Mutations in an antibody Fv directed at a DUF4351 domain-containing protein

The target was a DUF4351 domain-containing protein from an Alcaligenaceae bacterium, possibly represented here by a single domain.

Target sequence: MTSFEKIAAAKGLEQGLEQGLEQGRQQGRAEDLLHVLHKRFGLLPAGLQEKILAAPIDQLSVWFDRALDAPSTLDSIFQPVQH

The site comprised two helical stretches and the loop between them, with leucines interspersed among polar and acidic side chains. The binder was an antibody Fv, with VH and VL each numbered sequentially.

Starting Fv: VH: EVQLVESGGGLIQPGGSLRLSCAASGLTLRTVDMSWVRQAPGKGLEWVSVINFLGYISYADSVKGRFTISRDNSKNTLYLQMNSLRAEDTAVYYCARDSVTNPSWGQGTLVTVSS VL: DIQMTQSPSSLSASVGDRVTITCQASQDSGNFLNWYQQKPGKAPKLLIYDVTSLQTGVPSRFSGSGSGTDFTFTISSLQPEDIATYYCQQEGINPDTFGQGTRLEIK

Folding the sequences together gives this model.
Amino acid sequence: MTSFEKIAAAKGLEQGLEQGLEQGRQQGRAEDLLHVLHKRFGLLPAGLQEKILAAPIDQLSVWFDRALDAPSTLDSIFQPVQH
Amino acid sequence: EVQLVESGGGLIQPGGSLRLSCAASGLTLRTVDMSWVRQAPGKGLEWVSVINFLGYISYADSVKGRFTISRDNSKNTLYLQMNSLRAEDTAVYYCARDSVTNPSWGQGTLVTVSS
Amino acid sequence: DIQMTQSPSSLSASVGDRVTITCQASQDSGNFLNWYQQKPGKAPKLLIYDVTSLQTGVPSRFSGSGSGTDFTFTISSLQPEDIATYYCQQEGINPDTFGQGTRLEIK
Repeated sequence: MTSFEKIAAAKGLEQGLEQGLEQGRQQGRAEDLLHVLHKRFGLLPAGLQEKILAAPIDQLSVWFDRALDAPSTLDSIFQPVQH
Repeated sequence: EVQLVESGGGLIQPGGSLRLSCAASGLTLRTVDMSWVRQAPGKGLEWVSVINFLGYISYADSVKGRFTISRDNSKNTLYLQMNSLRAEDTAVYYCARDSVTNPSWGQGTLVTVSS
Repeated sequence: DIQMTQSPSSLSASVGDRVTITCQASQDSGNFLNWYQQKPGKAPKLLIYDVTSLQTGVPSRFSGSGSGTDFTFTISSLQPEDIATYYCQQEGINPDTFGQGTRLEIK
């Protein structure tokens, strides 16, 4: 194995670890939101749960803030932001 | 390819018990939501129970206290324990992945509750 | 529980016809309404989820619309393979409930 191959392998491992940590943070935030929503509303529609699990962290933060404001409906939490 | 195979249906007298199994392949049950849906002969669909990937469980009122949903992640198998069976529990029982983007259904197993 | 009432209970139409089935919820449960097709002896097949979203592989002649308590399922041009029973399902308020079904036949 050449020194270039060793450097490329180390960079590939470092990038994989960084992606895994970011994916783990996103998953943890999504699951935290799901736990809060489950306690407020019970089991969630499958489409909504899948949307939450796929959302970026910035979007999850917006939804989480809205969930903490004691909304009356699920729809009010997930409304898009008007520009 | 996802496959869900139900088994354990049959003929039972009122008051009896059966355990339905749903063996899964092509998906890992620990990571998904799973449900049981039943259909009485010639009738419509009725949701029975769900277990979500976080472990939260819910039941239809008609089966609460008599039916128990569970899963064995090491066997990748979903169960429905049915106790105190009644004639109105007669139906084909489907197990399903409770998903709108990746739905999957078994072919069903018939439970007949009759004297 | 949310009661889901489908109309009509059964329906005959000719190939090429526009077919409309409605589903009314006893109360607003949000826009978490699904449509299933079931052929005899088969498991239900999800066609439309969350009112308007078409499931992968479902032909574009199928569509859904509505909000609140009133929802509509449409086949724009009926085909022979569309003979089935159709069900709506709400997931917005536990427990999940299905409509009673609409049996669709060809004249």

All structures and binding effects described here were predicted by computation, not measured in a laboratory. Each mutant was made from, and compared with, the best design up to that point, called the reference.

(1) The first mutant combined VH S99H and VL N94E. VH S99 had hydrogen-bonded to target E50, while VL N94 had rested against target L43 and bonded to its backbone. The mutant was predicted to be a weaker hit than the reference and was set aside. It had no reliable pose, so its contacts could not be read. Either mutation may have disturbed a closely fitted hydrogen bond.

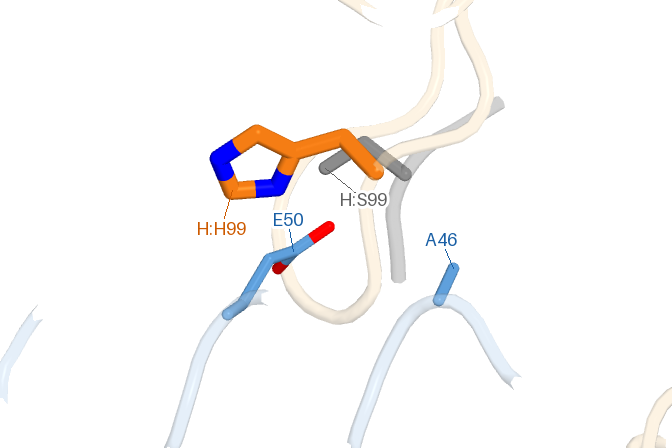
VH S99H laid onto the reference pose near target A46 and E50, with the old side chain gray, the new one orange and target residues blue. Dashes in these pictures mark polar contacts in a single prediction; a bond that most other predictions lack is treated as absent in the text.

(2) VL G30T and F32Y were made together. VL G30 had only grazed target D75, whereas VL F32 had packed against target P45 and L48. The predicted binding outcome was a gain, and this mutant became the reference. Both positions kept their contacts, and VH T101 added packing against target E50. Tyrosine preserved a ring suited to the nonpolar patch, but the contacts did not reveal which mutation helped.

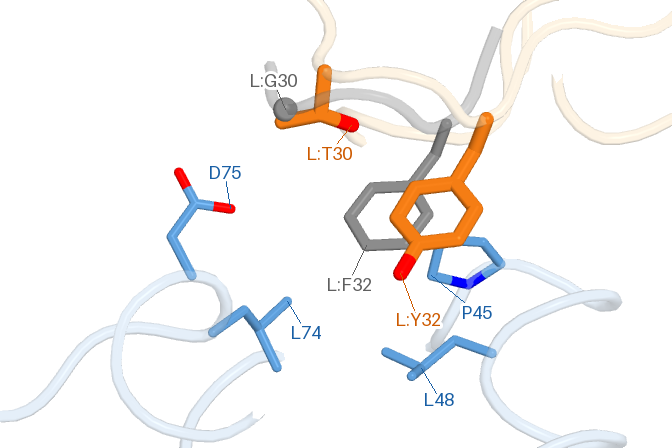
VL F32Y and G30T with target P45, L48, L74 and D75.

(3) VH Y56F was paired with VH V100D. VH Y56 had hydrogen-bonded to target H35 and lain against H38; VH V100 had touched target A46 and bonded through its backbone to E50. The complex was expected to form far less readily, and the pair was discarded. No dependable pose emerged. A hydroxyl had been removed and a charge introduced near an acidic residue, but neither could be blamed individually.

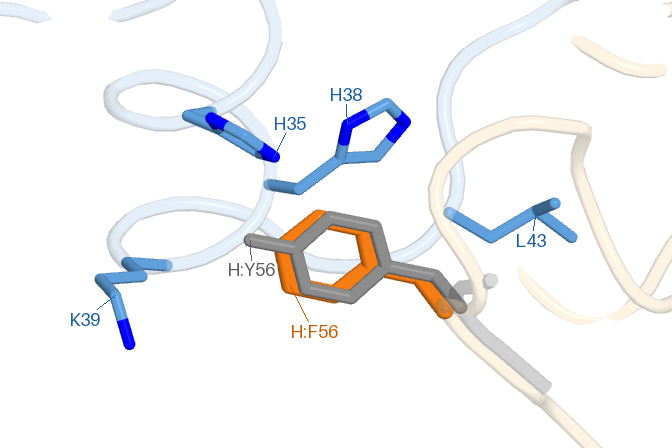
VH Y56F with target H35, H38, K39 and L43.

(4) VH Y56F next appeared with VL P95T. The tyrosine had engaged target H35 and H38, and the proline had made no persistent target contact. This Fv was a stronger predicted hit and replaced the reference. VH F56 packed against target H35, H38 and L43, while VL T95 made no steady contact. VL Y32 reached target G47, and VL I93 reached target G42 and L44, although VH L54, S58 and V100 each lost a packing contact. The hydroxyl thus seemed dispensable, but the gain could also have come from a CDR-L3 loop freed of proline's constraint.

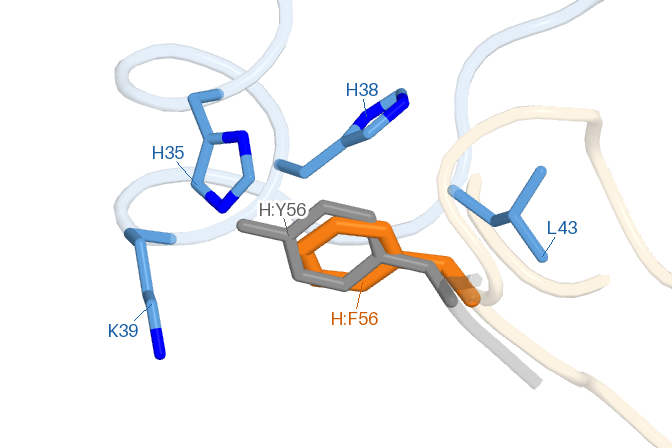
VH Y56F beside target H35, H38, K39 and L43.

(5) VL E91W replaced a glutamate that had packed against target P45 and A46 and hydrogen-bonded to the A46 backbone. The computed outcome for binding was a loss, so the glutamate stayed. Tryptophan retained only the contact with target P45. A carboxylate can accept hydrogen bonds from exposed backbone NH groups at the start of a helix, and the indole probably had no way to substitute for it.

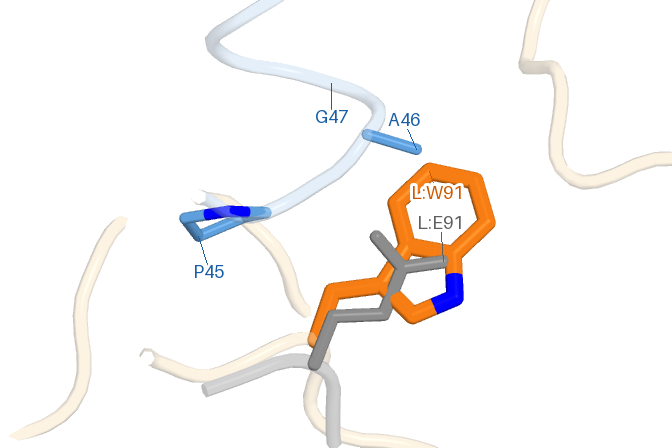
VL E91W with target P45, A46 and G47.

(6) VH D33E was combined with VH F56Y. VH D33 had hydrogen-bonded to target Q49, and VH F56 had packed against target H35, H38 and L43. The model suggested a complex that would form much less readily, and neither mutation was kept. The pose was too uncertain to interpret. Since earlier references had accommodated tyrosine, suspicion fell on the glutamate, whose extra methylene may have misplaced its charge.

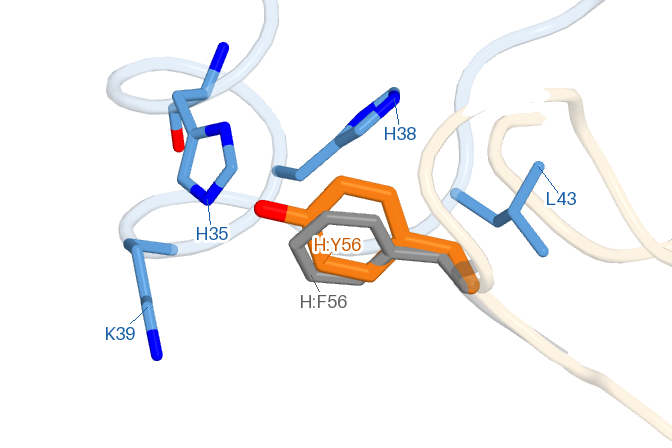
VH F56Y laid onto the reference pose near target H35, H38, K39 and L43.

(7) VL E91L again altered the glutamate that had touched target P45 and A46 and bonded to the latter's backbone. The mutant was modelled as a weaker hit and was dropped. Leucine touched only target P45, and a new contact between VL I93 and target F41 did not compensate. Two hydrophobic residues of different size had now lost the same hydrogen bond, suggesting that polarity mattered more than bulk here.

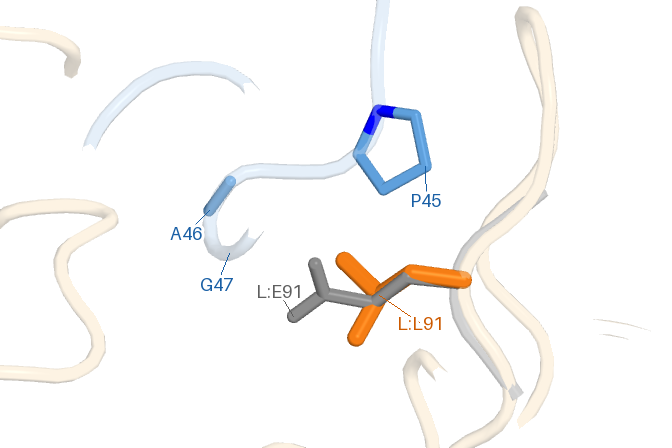
VL E91L with target P45, A46 and G47.

(8) VH N52M changed an asparagine that had hydrogen-bonded to target H38 and packed against L43. The predicted outcome was a large loss of binding, and the reference stood. The mutant could not be placed with confidence. Methionine was longer and lacked the amide, so both crowding and a missing hydrogen bond were plausible causes.

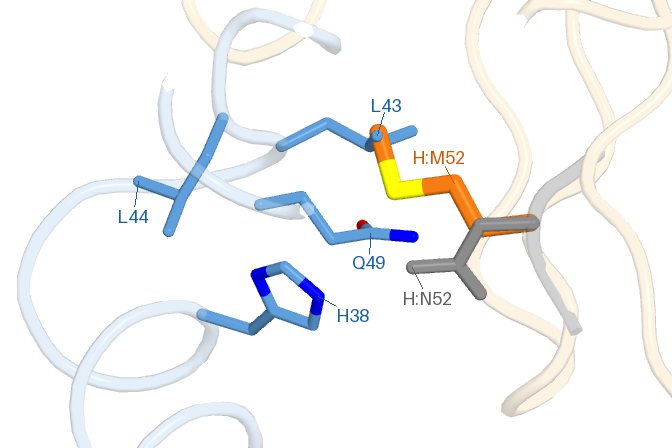
VH N52M laid onto the reference pose near target H38, L43, L44 and Q49.

(9) VH S99D was made with VL V51A. The serine had hydrogen-bonded to target E50, while the valine had no regular target contact. The complex was predicted to form far less readily, and both mutations were abandoned. VL A51 likewise made no steady contact, but VH D99 brought a negative charge close to target E50, and VH T101 lost its backbone and side-chain hydrogen bonds to that residue. Replacing a donor with a repelling carboxylate was the likely cause, though it was not tested alone.

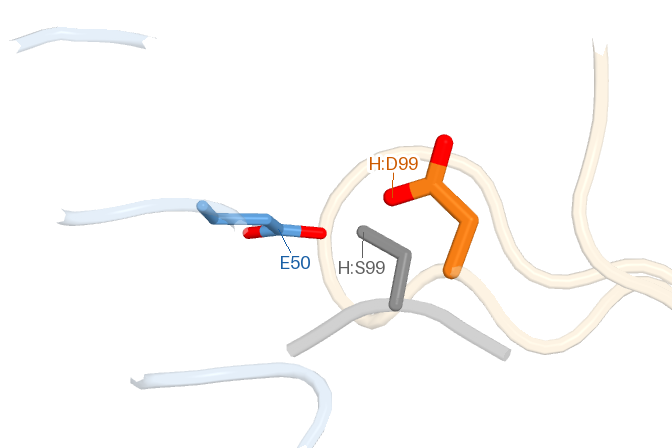
VH S99D with target E50.

(10) VH V50G accompanied VH F56Y. VH V50 had only brushed target L43, and VH F56 had lain against target H35, H38 and L43. The mutant ranked as a weaker predicted hit and was not retained. VH G50 remained marginal to the interface, while VH Y56 bonded to target H35 and packed against H38. VH L54 and S58 regained contacts with target H35 and L43, respectively, and VL I93 exchanged target L44 for F41. These shifts did not explain the loss; glycine may have loosened the support beneath CDR-H2.

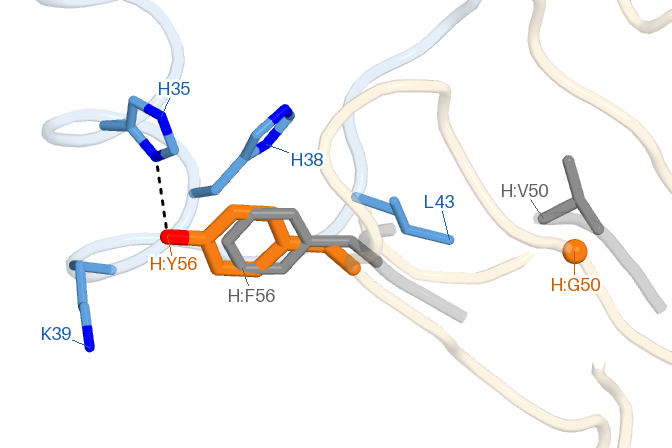
VH F56Y and V50G with target H35, H38, K39 and L43.

(11) VH D33N changed the aspartate that had hydrogen-bonded to target Q49. The computed binding outcome was a gain, and the mutant became the reference. Asparagine kept that bond, so no new contact accounted for the improvement. A neutral side chain of the same length perhaps cost less to bury and better suited a surface bearing target E31 and E50.

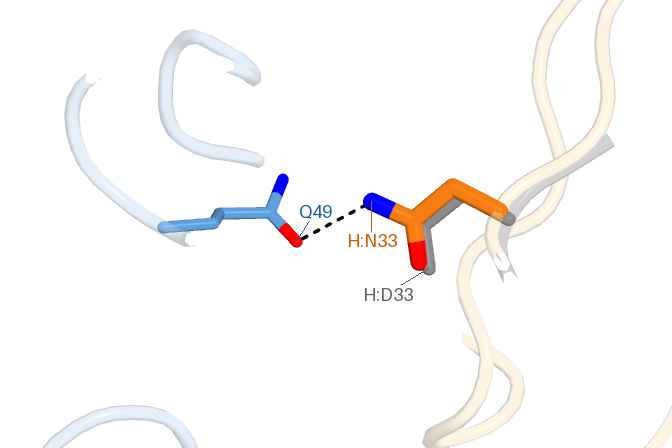
VH D33N with target Q49.

(12) VH F53L was paired with VH V100D. VH F53 had packed against target E31, L34 and L53; VH V100 had touched target G47 and made a backbone hydrogen bond to E50. The complex was expected to form more readily, and both mutations were carried forward. VH L53 touched only target L53, while VH L54 picked up target E31. VH D100 kept the backbone bond but placed a like charge near target E50. VH T101 lost its side-chain bond to that glutamate, and VL I93 left target L44. The contacts offered no clear reason for the gain, although the contrast with mutant 3 suggested that the effect of VH V100D depended on its background.

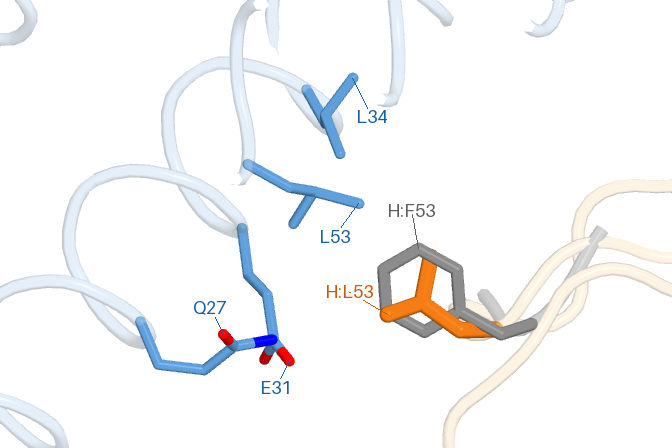
VH F53L with target Q27, E31, L34 and L53.

(13) VH F56R replaced the ring lying against target H35 and H38. The result was a weaker predicted hit, so phenylalanine remained. Arginine packed against target H38 and L43 but not H35. VH T101 regained its bond to target E50 and VL I93 reached target L44 and P45, without offsetting the loss. The two histidines probably preferred a neutral aromatic face to a flexible cation.

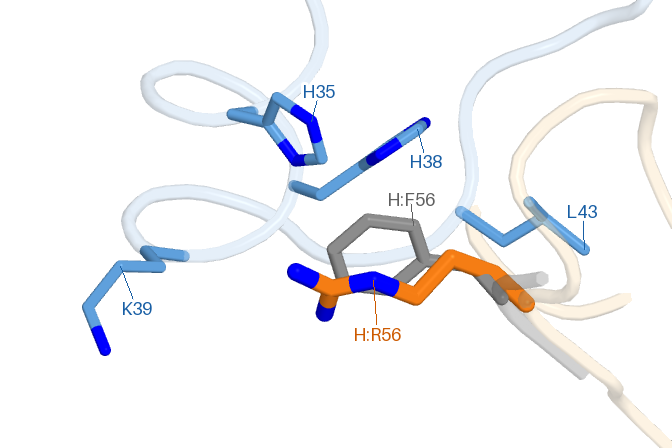
VH F56R with target H35, H38, K39 and L43.

(14) VH T28I was combined with VH D100S. VH T28 had made no lasting target contact, and VH D100 had bonded through its backbone to target E50, with the two charges close together. The modelled binding outcome was a loss, and the reference was unchanged. VH I28 made no steady contact, VH S100 kept the backbone bond, and VH T101 gained a hydrogen bond and packing with target E50. These apparently favorable changes left the loss unexplained, and either mutation could have been responsible.

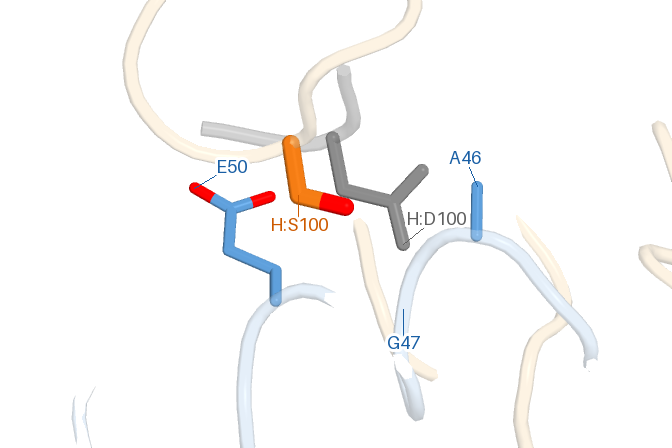
VH D100S with target A46, G47 and E50.

(15) VH F56Y was made alone, at the ring packed against target H35 and H38. The complex was predicted to form about as readily as before, and the reference was retained. Tyrosine kept both contacts and added a hydrogen bond to target H35, which perhaps only repaid the cost of removing water from its hydroxyl. This near equivalence pointed toward the partner mutations as the main influences in mutants 4, 6 and 10, although the backgrounds differed.

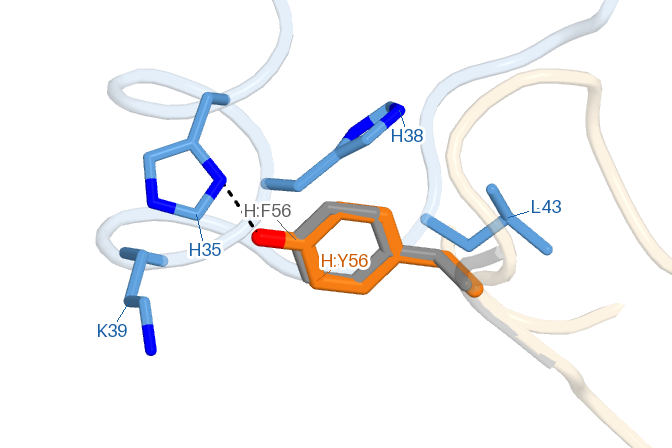
VH F56Y with target H35, H38, K39 and L43.

The best design overall was mutant 12, carrying VH D33N, F53L, Y56F and V100D with VL G30T, F32Y and P95T. Its predicted binding was far better than that of the starting Fv, and its interface was modelled with moderate confidence.

Final Fv: VH: EVQLVESGGGLIQPGGSLRLSCAASGLTLRTVNMSWVRQAPGKGLEWVSVINLLGFISYADSVKGRFTISRDNSKNTLYLQMNSLRAEDTAVYYCARDSDTNPSWGQGTLVTVSS VL: DIQMTQSPSSLSASVGDRVTITCQASQDSTNYLNWYQQKPGKAPKLLIYDVTSLQTGVPSRFSGSGSGTDFTFTISSLQPEDIATYYCQQEGINTDTFGQGTRLEIK

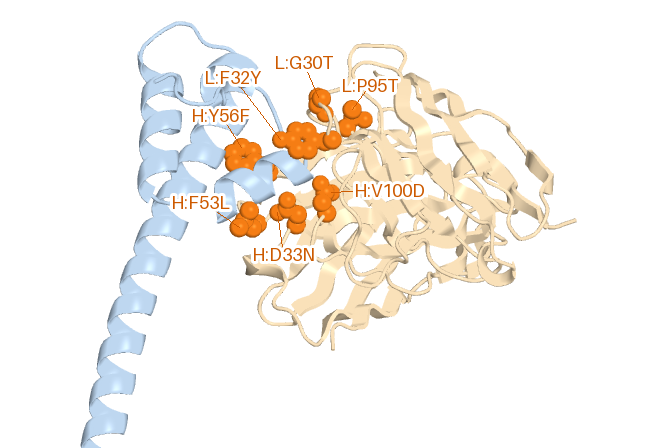
The final complex, with the target pale blue, the binder pale orange and side chains that differ from the start as orange spheres.

The predictions favored compact, neutral polar residues at the center of this site: asparagine at VH 33 for target Q49, asparagine at VH 52 for target H38 and Q49, and serine at VH 99 for target E50, which the backbones of VH 100 and 101 also held. VL E91 served the target backbone at A46 and G47, and VL N94 served it at L43. Around these hydrogen bonds, the favored packing came from phenylalanine or tyrosine at VH 56 against target H35 and H38, leucines at VH 53 and 54 against the helices, VL Y32 over target P45 and L48, and VL I93 by target G42 and L74.

The predictions disfavored hydrophobic residues at VL 91, methionine at VH 52 and arginine at VH 56. On the less certain evidence of paired mutations, they also argued against glutamate at VH 33, glycine at VH 50, and aspartate or histidine at VH 99. Negative charge near target E50 had to be judged by position, since the best design carried an aspartate at VH 100.